User: The target is the polyhydroxyalkanoic acid system protein from Myxococcota.

Target sequence: MDNGEHFMATIRITESHNLGVDTAKSRVTVFEEMLSKFGVKLNWSGNKASFKGIGVSGSMSVSEQDVTVEIKLGMMARAAGVDGDRLKGSISRRLREAFDAE

Starting minibinder: SDEEQKELLDFLNEDMVLALKFYGRAVKNGDEEAAESTLKLVRLNLRLVKKIVEKGHVSKEKALASLKFKKKKAKDYPEVVKEIEKREKEVS

Folding the sequences together gives this model.
């Protein structure tokens, strides 16, 4: 049942990197591109960011070893056809590509 | 519970505020495609308010308060205000 989920689905993604924090922070801007149609902008405070978009919200934390993203998908995102598992896979793949690129 | 209803409506209210911000920017920039696509999200938001009332997830009173809040935020967009007023009648 969906009683305990409060009409939100939560996605957690962790992707490792060996780029250092500052380079990793610059690479994760691909996240804004992926979710631009929802109006997502990262609001940084140090090595952590929060974001809000239409039907999506969450946070990002960048460390020396990895990036962790938490995404909350609300009713509007799900009603607009966003599949949480597909989104998780797409974001993981794009972050890995961004971290592997030179 | 009252906390769960508030949380649900707060998410939809926040989504409406952002959708209206995007709509206003699209209209200002003359981006007709973005304006149309954002207006569809505004309409979806309003349909979801009706749906969650019908399913008993929120009270009519809380839903009407949410629609009144949205109407204040949309005051510069008469076509959106008309959509909200229509939804208010349907929820009543």
């Amino acid at each position: 049942m969906d009683n305990g989920e409060h009409f939100m689905a939560t996605i957690r993604i962790t992707e490792s990197h060996n780029l250092g924090v500052d380079t990793a922070k610059s690479r994760v801007t691909v996240f804004e591109e992926m979710l631009s149609k929802f109006g997502v902008k990262l609001n940084w405070s140090g090595n952590k960011a929060s974001f809000k978009g239409i039907g999506v919200s969450g946070s990002m934390s960048v460390s020396e070893q990895d990036v962790t993203v938490e995404i909350k998908l609300g009713m509007m995102a799900r009603a607009a056809g966003v599949d949480g598992d597909r989104l998780k896979g797409s974001i993981s793949r794009r972050l890995r590509e961004a971290f592997d690129a030179e | 519970s009252d906390e769960e209803q508030k949380e649900l409506l707060d998410f939809l209210n926040e989504d409406m505020v952002l959708a209206l911000k995007f709509y206003g920017r699209a209209v200002k920039n003359g981006d007709e495609e973005a304006a149309e696509s954002t207006l569809k999200l505004v309409r979806l938001n309003l349909r979801l308010v009706k749906k969650i009332v019908e399913k008993g997830h929120v009270s009519k009173e809380k839903a009407l308060a949410s629609l009144k809040f949205k109407k204040k935020k949309a005051k510069d967009y008469p076509e959106v205000v008309k959509e909200i007023e229509k939804r208010e009648k349907e929820v009543s």

Expert: All structures and outcomes here are computed predictions, untested by experiment.

User: I'm deciding whether to order the binder's I52L mutant. Does it bind better or worse than the starting design?

Expert: Better; predicted binding improves. Ile52, on binder helix 2, has no stable target contact, whereas leucine reaches the target's Phe7. Both are hydrophobic, so the different branching probably gives a better fit. This mutant becomes the reference, the best design so far, on which further substitutions are made.

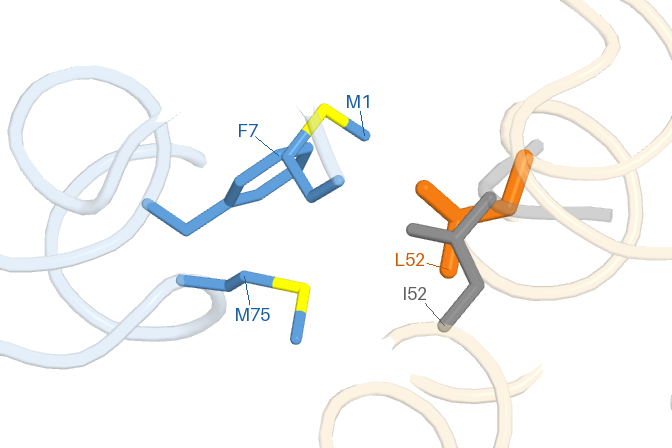
I52L near target Met1, Phe7 and Met75, with the old side chain gray, the new one orange and target residues blue. These views use one predicted model apiece and draw its polar contacts as dashes; the description keeps to bonds found in a majority of the models.

User: Is binding lower or higher after E4L and F11E?

Expert: Higher, by prediction. On binder helix 1, Leu4 gives up Glu4's contact and hydrogen bond with target Met1. Binder Phe11 only grazes target Met75, while Glu11 lies against Gly74 and Met75 and hydrogen-bonds to the Met75 backbone. That bond, impossible for a phenyl ring, may help, though the substitutions aren't tested separately. Both enter the reference.

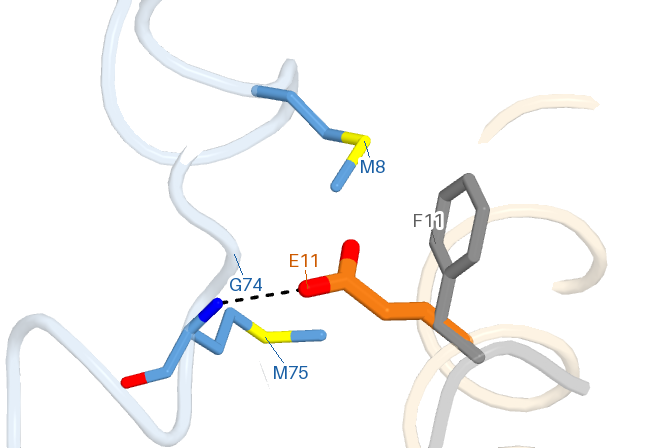
F11E beside target Met8, Gly74 and Met75.

User: I only have budget for mutants that improve binding. Does D15E with F22Y and L44Y qualify?

Expert: It doesn't; predicted binding goes down. Binder Asp15 hydrogen-bonds to the backbone of target loop residue Gly55, but the longer glutamate bonds to the Met75 and Met76 backbone instead. The binder's new tyrosines add backbone bonds too, Tyr22 to target Gly39 and Tyr44 to target Ala79 and Ala80. These may not repay losing the Gly55 bond or burying polar groups.

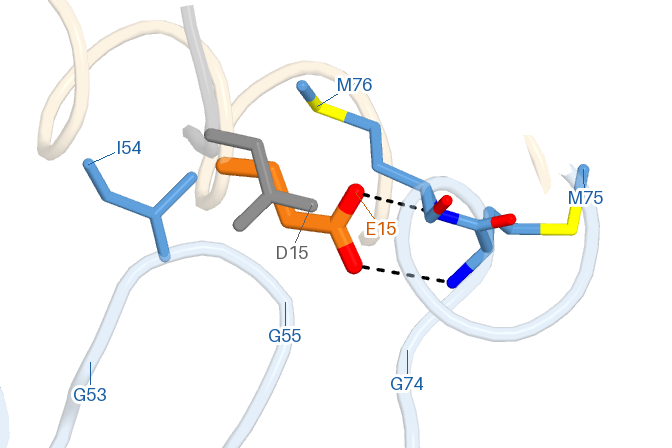
D15E among target Ile54, Gly55, Met75 and Met76.

User: Would L4Y, L8A and L48F together bind better or worse than the reference?

Expert: Far worse; modelled binding drops sharply. On binder helix 2, Leu48 nestles against target Met75, Met76 and Ala79, while Phe48 keeps only Ala79. Binder Leu44 also loses target Ala79, and binder Leu52 loses a contact with target Met75. Binder Tyr4 gains target Phe7, and Ala8, like Leu8, touches target Met75. The rigid ring at 48 may disturb the packing, but its effect isn't isolated.

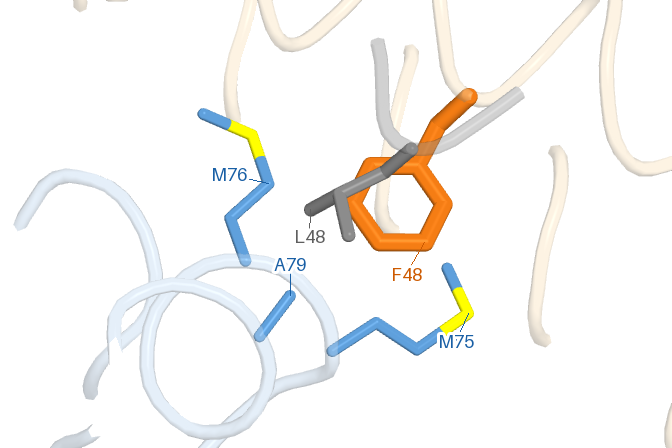
L48F beside target Met75, Met76 and Ala79.

User: Do L8H and F22L lower or raise binding?

Expert: Neither; the prediction is essentially the same. Binder position 8 trades target Met75 for Phe7, and binder Leu22 covers target Gly39 and Ile54 as phenylalanine does, suggesting the ring is dispensable. The reference stands.

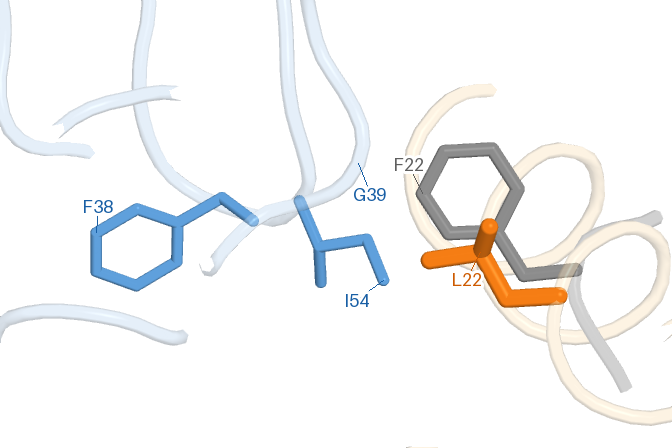
F22L beside target Phe38, Gly39 and Ile54.

User: Does E11I with D15L and F22Q earn a place in my budget?

Expert: It doesn't; expected binding falls steeply. The mutant can't be placed reliably on the target, so its contacts are unknown. In the reference, binder Glu11 and Asp15 hydrogen-bond to the target backbone at Met75 and Gly55, which hydrocarbon side chains cannot do. That loss may contribute, as may putting glutamine beside the target's hydrophobic Ile54.

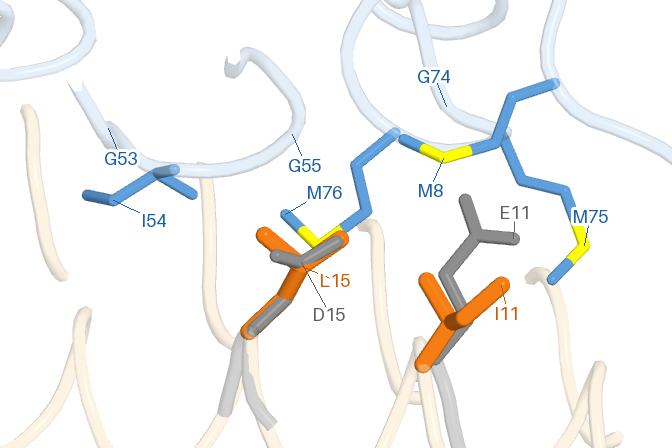
D15L and E11I laid onto the reference pose, near target Gly55, Gly74, Met75 and Met76.

User: I'm considering F22S alone. Better or worse?

Expert: Neither, it's predicted to bind about the same. The small serine loses target Gly39 and only brushes Ile54, while binder Leu8 and His57 gain contact with target Phe7. Those gains may compensate, or the ring may contribute little. The reference keeps Phe22.

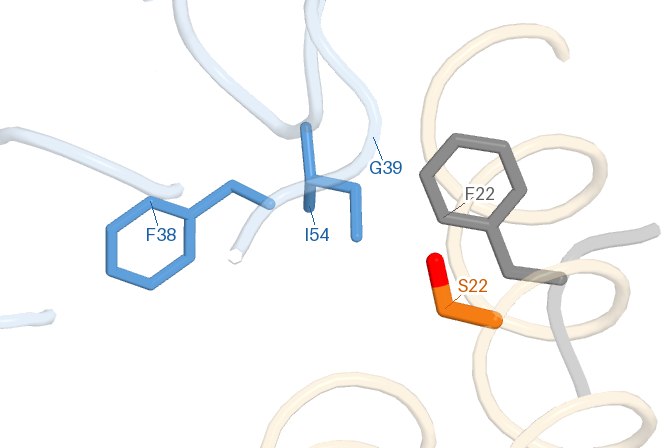
F22S near target Phe38, Gly39 and Ile54.

User: Is binding lower or higher after E11H?

Expert: Neither; computed binding is essentially unchanged. Histidine only skims target Met8 and Met75, giving up glutamate's close fit and backbone hydrogen bond. That bond therefore seems inessential, although Glu11 stays in the reference.

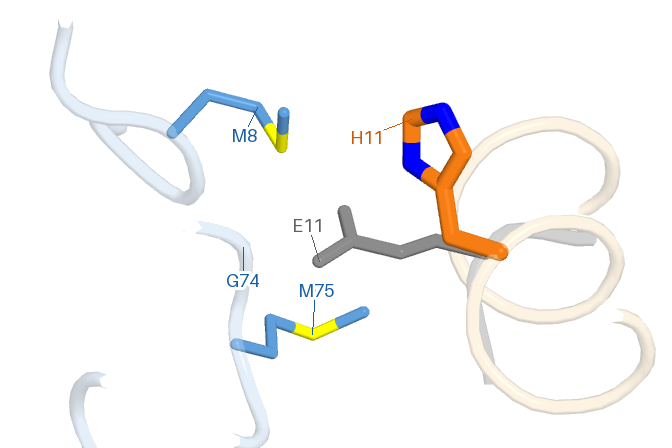
E11H near target Met8, Gly74 and Met75.

User: Does L12V with F22I qualify as an improvement?

Expert: It doesn't; predicted binding is flat. On binder helix 1, Leu12 rests against target Met75 and Met76, while the shorter valine hardly reaches Met75. Binder Ile22 keeps target Ile54 but loses Gly39. This trimming appears tolerated, but neither substitution is kept.

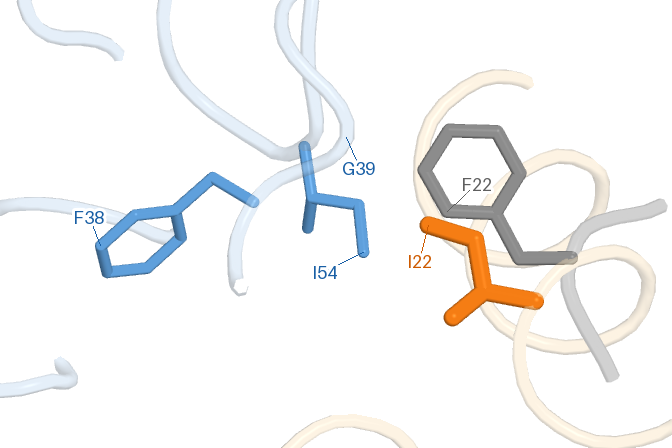
F22I beside target Phe38, Gly39 and Ile54.

User: If I order E11I, A19Y and L48Y together, should I expect better or worse binding?

Expert: Much worse; predicted binding drops heavily. No dependable bound arrangement emerges, so only the old contacts offer clues. Binder Glu11 bonds to target Met75, binder Ala19 lightly touches target Ile54, and binder Leu48 fits against target Met75, Met76 and Ala79. Bulky tyrosines could crowd the latter sites, but no single substitution can be blamed.

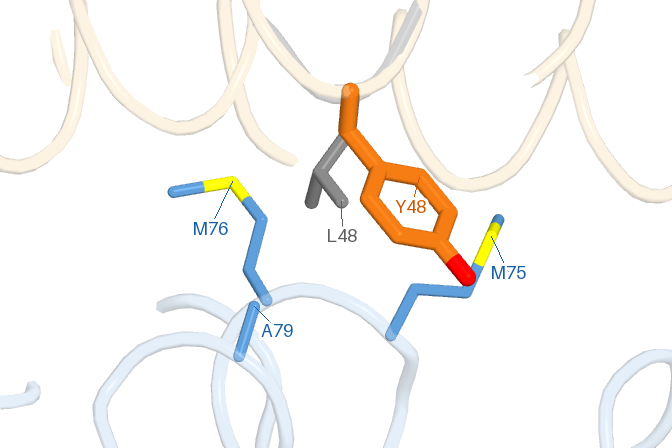
L48Y laid onto the reference pose, beside target Met75, Met76 and Ala79.

User: Is binding lower or higher with L8Y, F22V and N45W?

Expert: Lower, in the prediction. Binder Tyr8 and Trp45 retain their predecessors' contacts with target Met75 and Met76, respectively. Binder Val22 only grazes target Lys37, Gly39 and Ile54. Elsewhere, binder Leu18 gains target Lys52, and binder Leu52 loses target Met75. Since serine is tolerated at 22, added bulk around the methionines seems a likelier cause than the smaller valine.

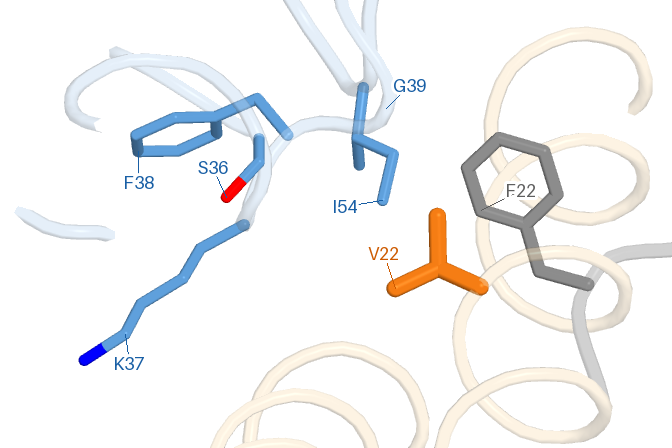
F22V near target Lys37, Gly39 and Ile54.

User: If I pay only for improvements, does S37K qualify?

Expert: It doesn't; modelled binding is flat. Neither serine nor lysine at this spot on binder helix 2 makes lasting contact with the target, so the added charge presumably has little to act on. The reference is unchanged.

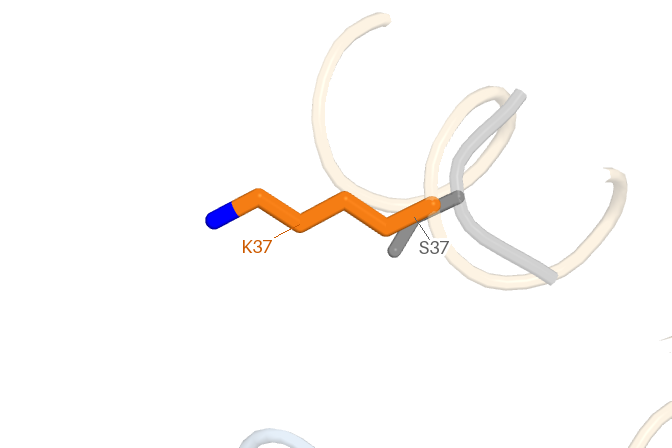
S37K, with no target residue close enough to be drawn.

User: Would a mutant with E11L, L44K and L48F bind better or worse?

Expert: Far worse; expected binding plunges, and the binder's placement is too uncertain to read contacts. In the reference, Leu44 and Leu48 cover the target's helical patch of Met75, Met76, Ala79 and Ala80. Lysine would bring charge to that nonpolar surface, phenylalanine might fit poorly, and binder Leu11 cannot make glutamate's hydrogen bond. Any of these could contribute.

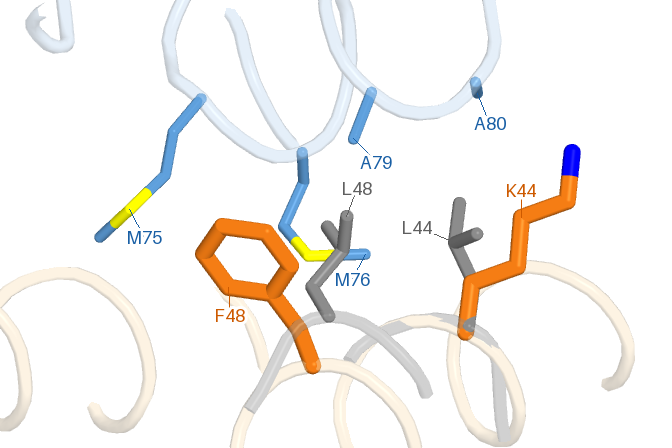
L48F and L44K laid onto the reference pose, beside target Met75, Met76, Ala79 and Ala80.

User: Is binding lower or higher after L4E, F22L and T38V?

Expert: Higher, as computed. Binder Leu22 keeps phenylalanine's contacts with target Gly39 and Ile54, while binder positions 4 and 38, the latter on helix 2, have no persistent target contact before or after. The contacts don't explain the gain. All three substitutions pass into the reference.

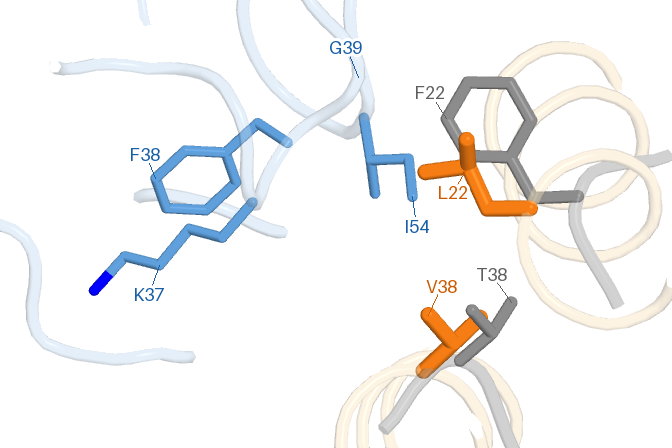
F22L and T38V, with target Lys37, Phe38, Gly39 and Ile54.

User: Does L22Q make the cut for my budget?

Expert: It doesn't; predicted binding goes down. Glutamine keeps leucine's contact with target Ile54 but loses Gly39. Serine also loses Gly39, without penalty in an earlier reference, so the cost may come from holding a longer polar side chain against a hydrophobic one. Binder Leu22 stays.

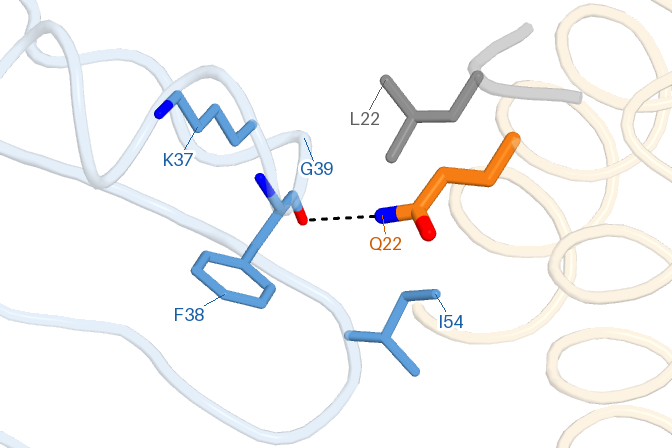
L22Q near target Phe38, Gly39 and Ile54.

User: I'm weighing an order for L18H. Better or worse than the reference?

Expert: Worse; modelled binding drops. Like leucine, this histidine on binder helix 1 lies against target Gly53 and Ile54, and it adds a hydrogen bond to the Gly39 backbone. However, binder Leu12, Glu14 and Leu44 lose packing against target Met76, Lys52 and Ala80, respectively. Accommodating the polar ring may shift the wider interface.

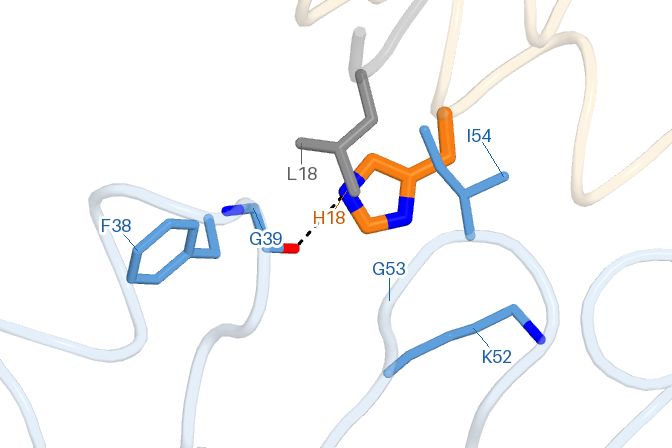
L18H among target Gly39, Lys52, Gly53 and Ile54.

User: Which design is best overall?

Expert: The current reference, which differs from the start by F11E, F22L, T38V and I52L. It is predicted to bind far better, with a confidently modelled interface.

Its sequence: SDEEQKELLDELNEDMVLALKLYGRAVKNGDEEAAESVLKLVRLNLRLVKKLVEKGHVSKEKALASLKFKKKKAKDYPEVVKEIEKREKEVS

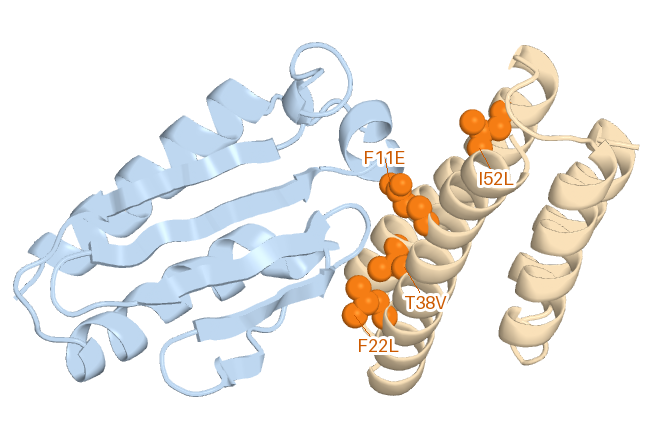
The final complex, with the target pale blue, the binder pale orange and side chains that differ from the start as orange spheres.

User: What does this target want from a binder?

Expert: The predictions favor aliphatic side chains over the target's Met75, Met76, Ala79 and Ala80, supplied by binder Leu8, Leu12, Leu44, Leu48 and Leu52. Only at 52 is a gain isolated, for leucine over isoleucine. Binder Leu18, Ala19, Leu22 and Leu41 cover target Ile54, with leucine preferred to histidine at 18 and to glutamine at 22, although 22 tolerates serine.

The favored polar contacts join binder Asp15 and Glu11 to the target backbone at Gly55 and Met75, and binder Glu14 to target Lys52 through a salt bridge. Histidine serves about as well at 11.

The predictions disfavor combinations that put aromatic rings at binder positions 44, 45 or 48, charge at 44 or aliphatic residues at 11, or that replace Asp15, though none of these changes is tested alone. Extra hydrogen bonds don't by themselves improve predicted binding, and preserving the hydrophobic fit appears to matter more.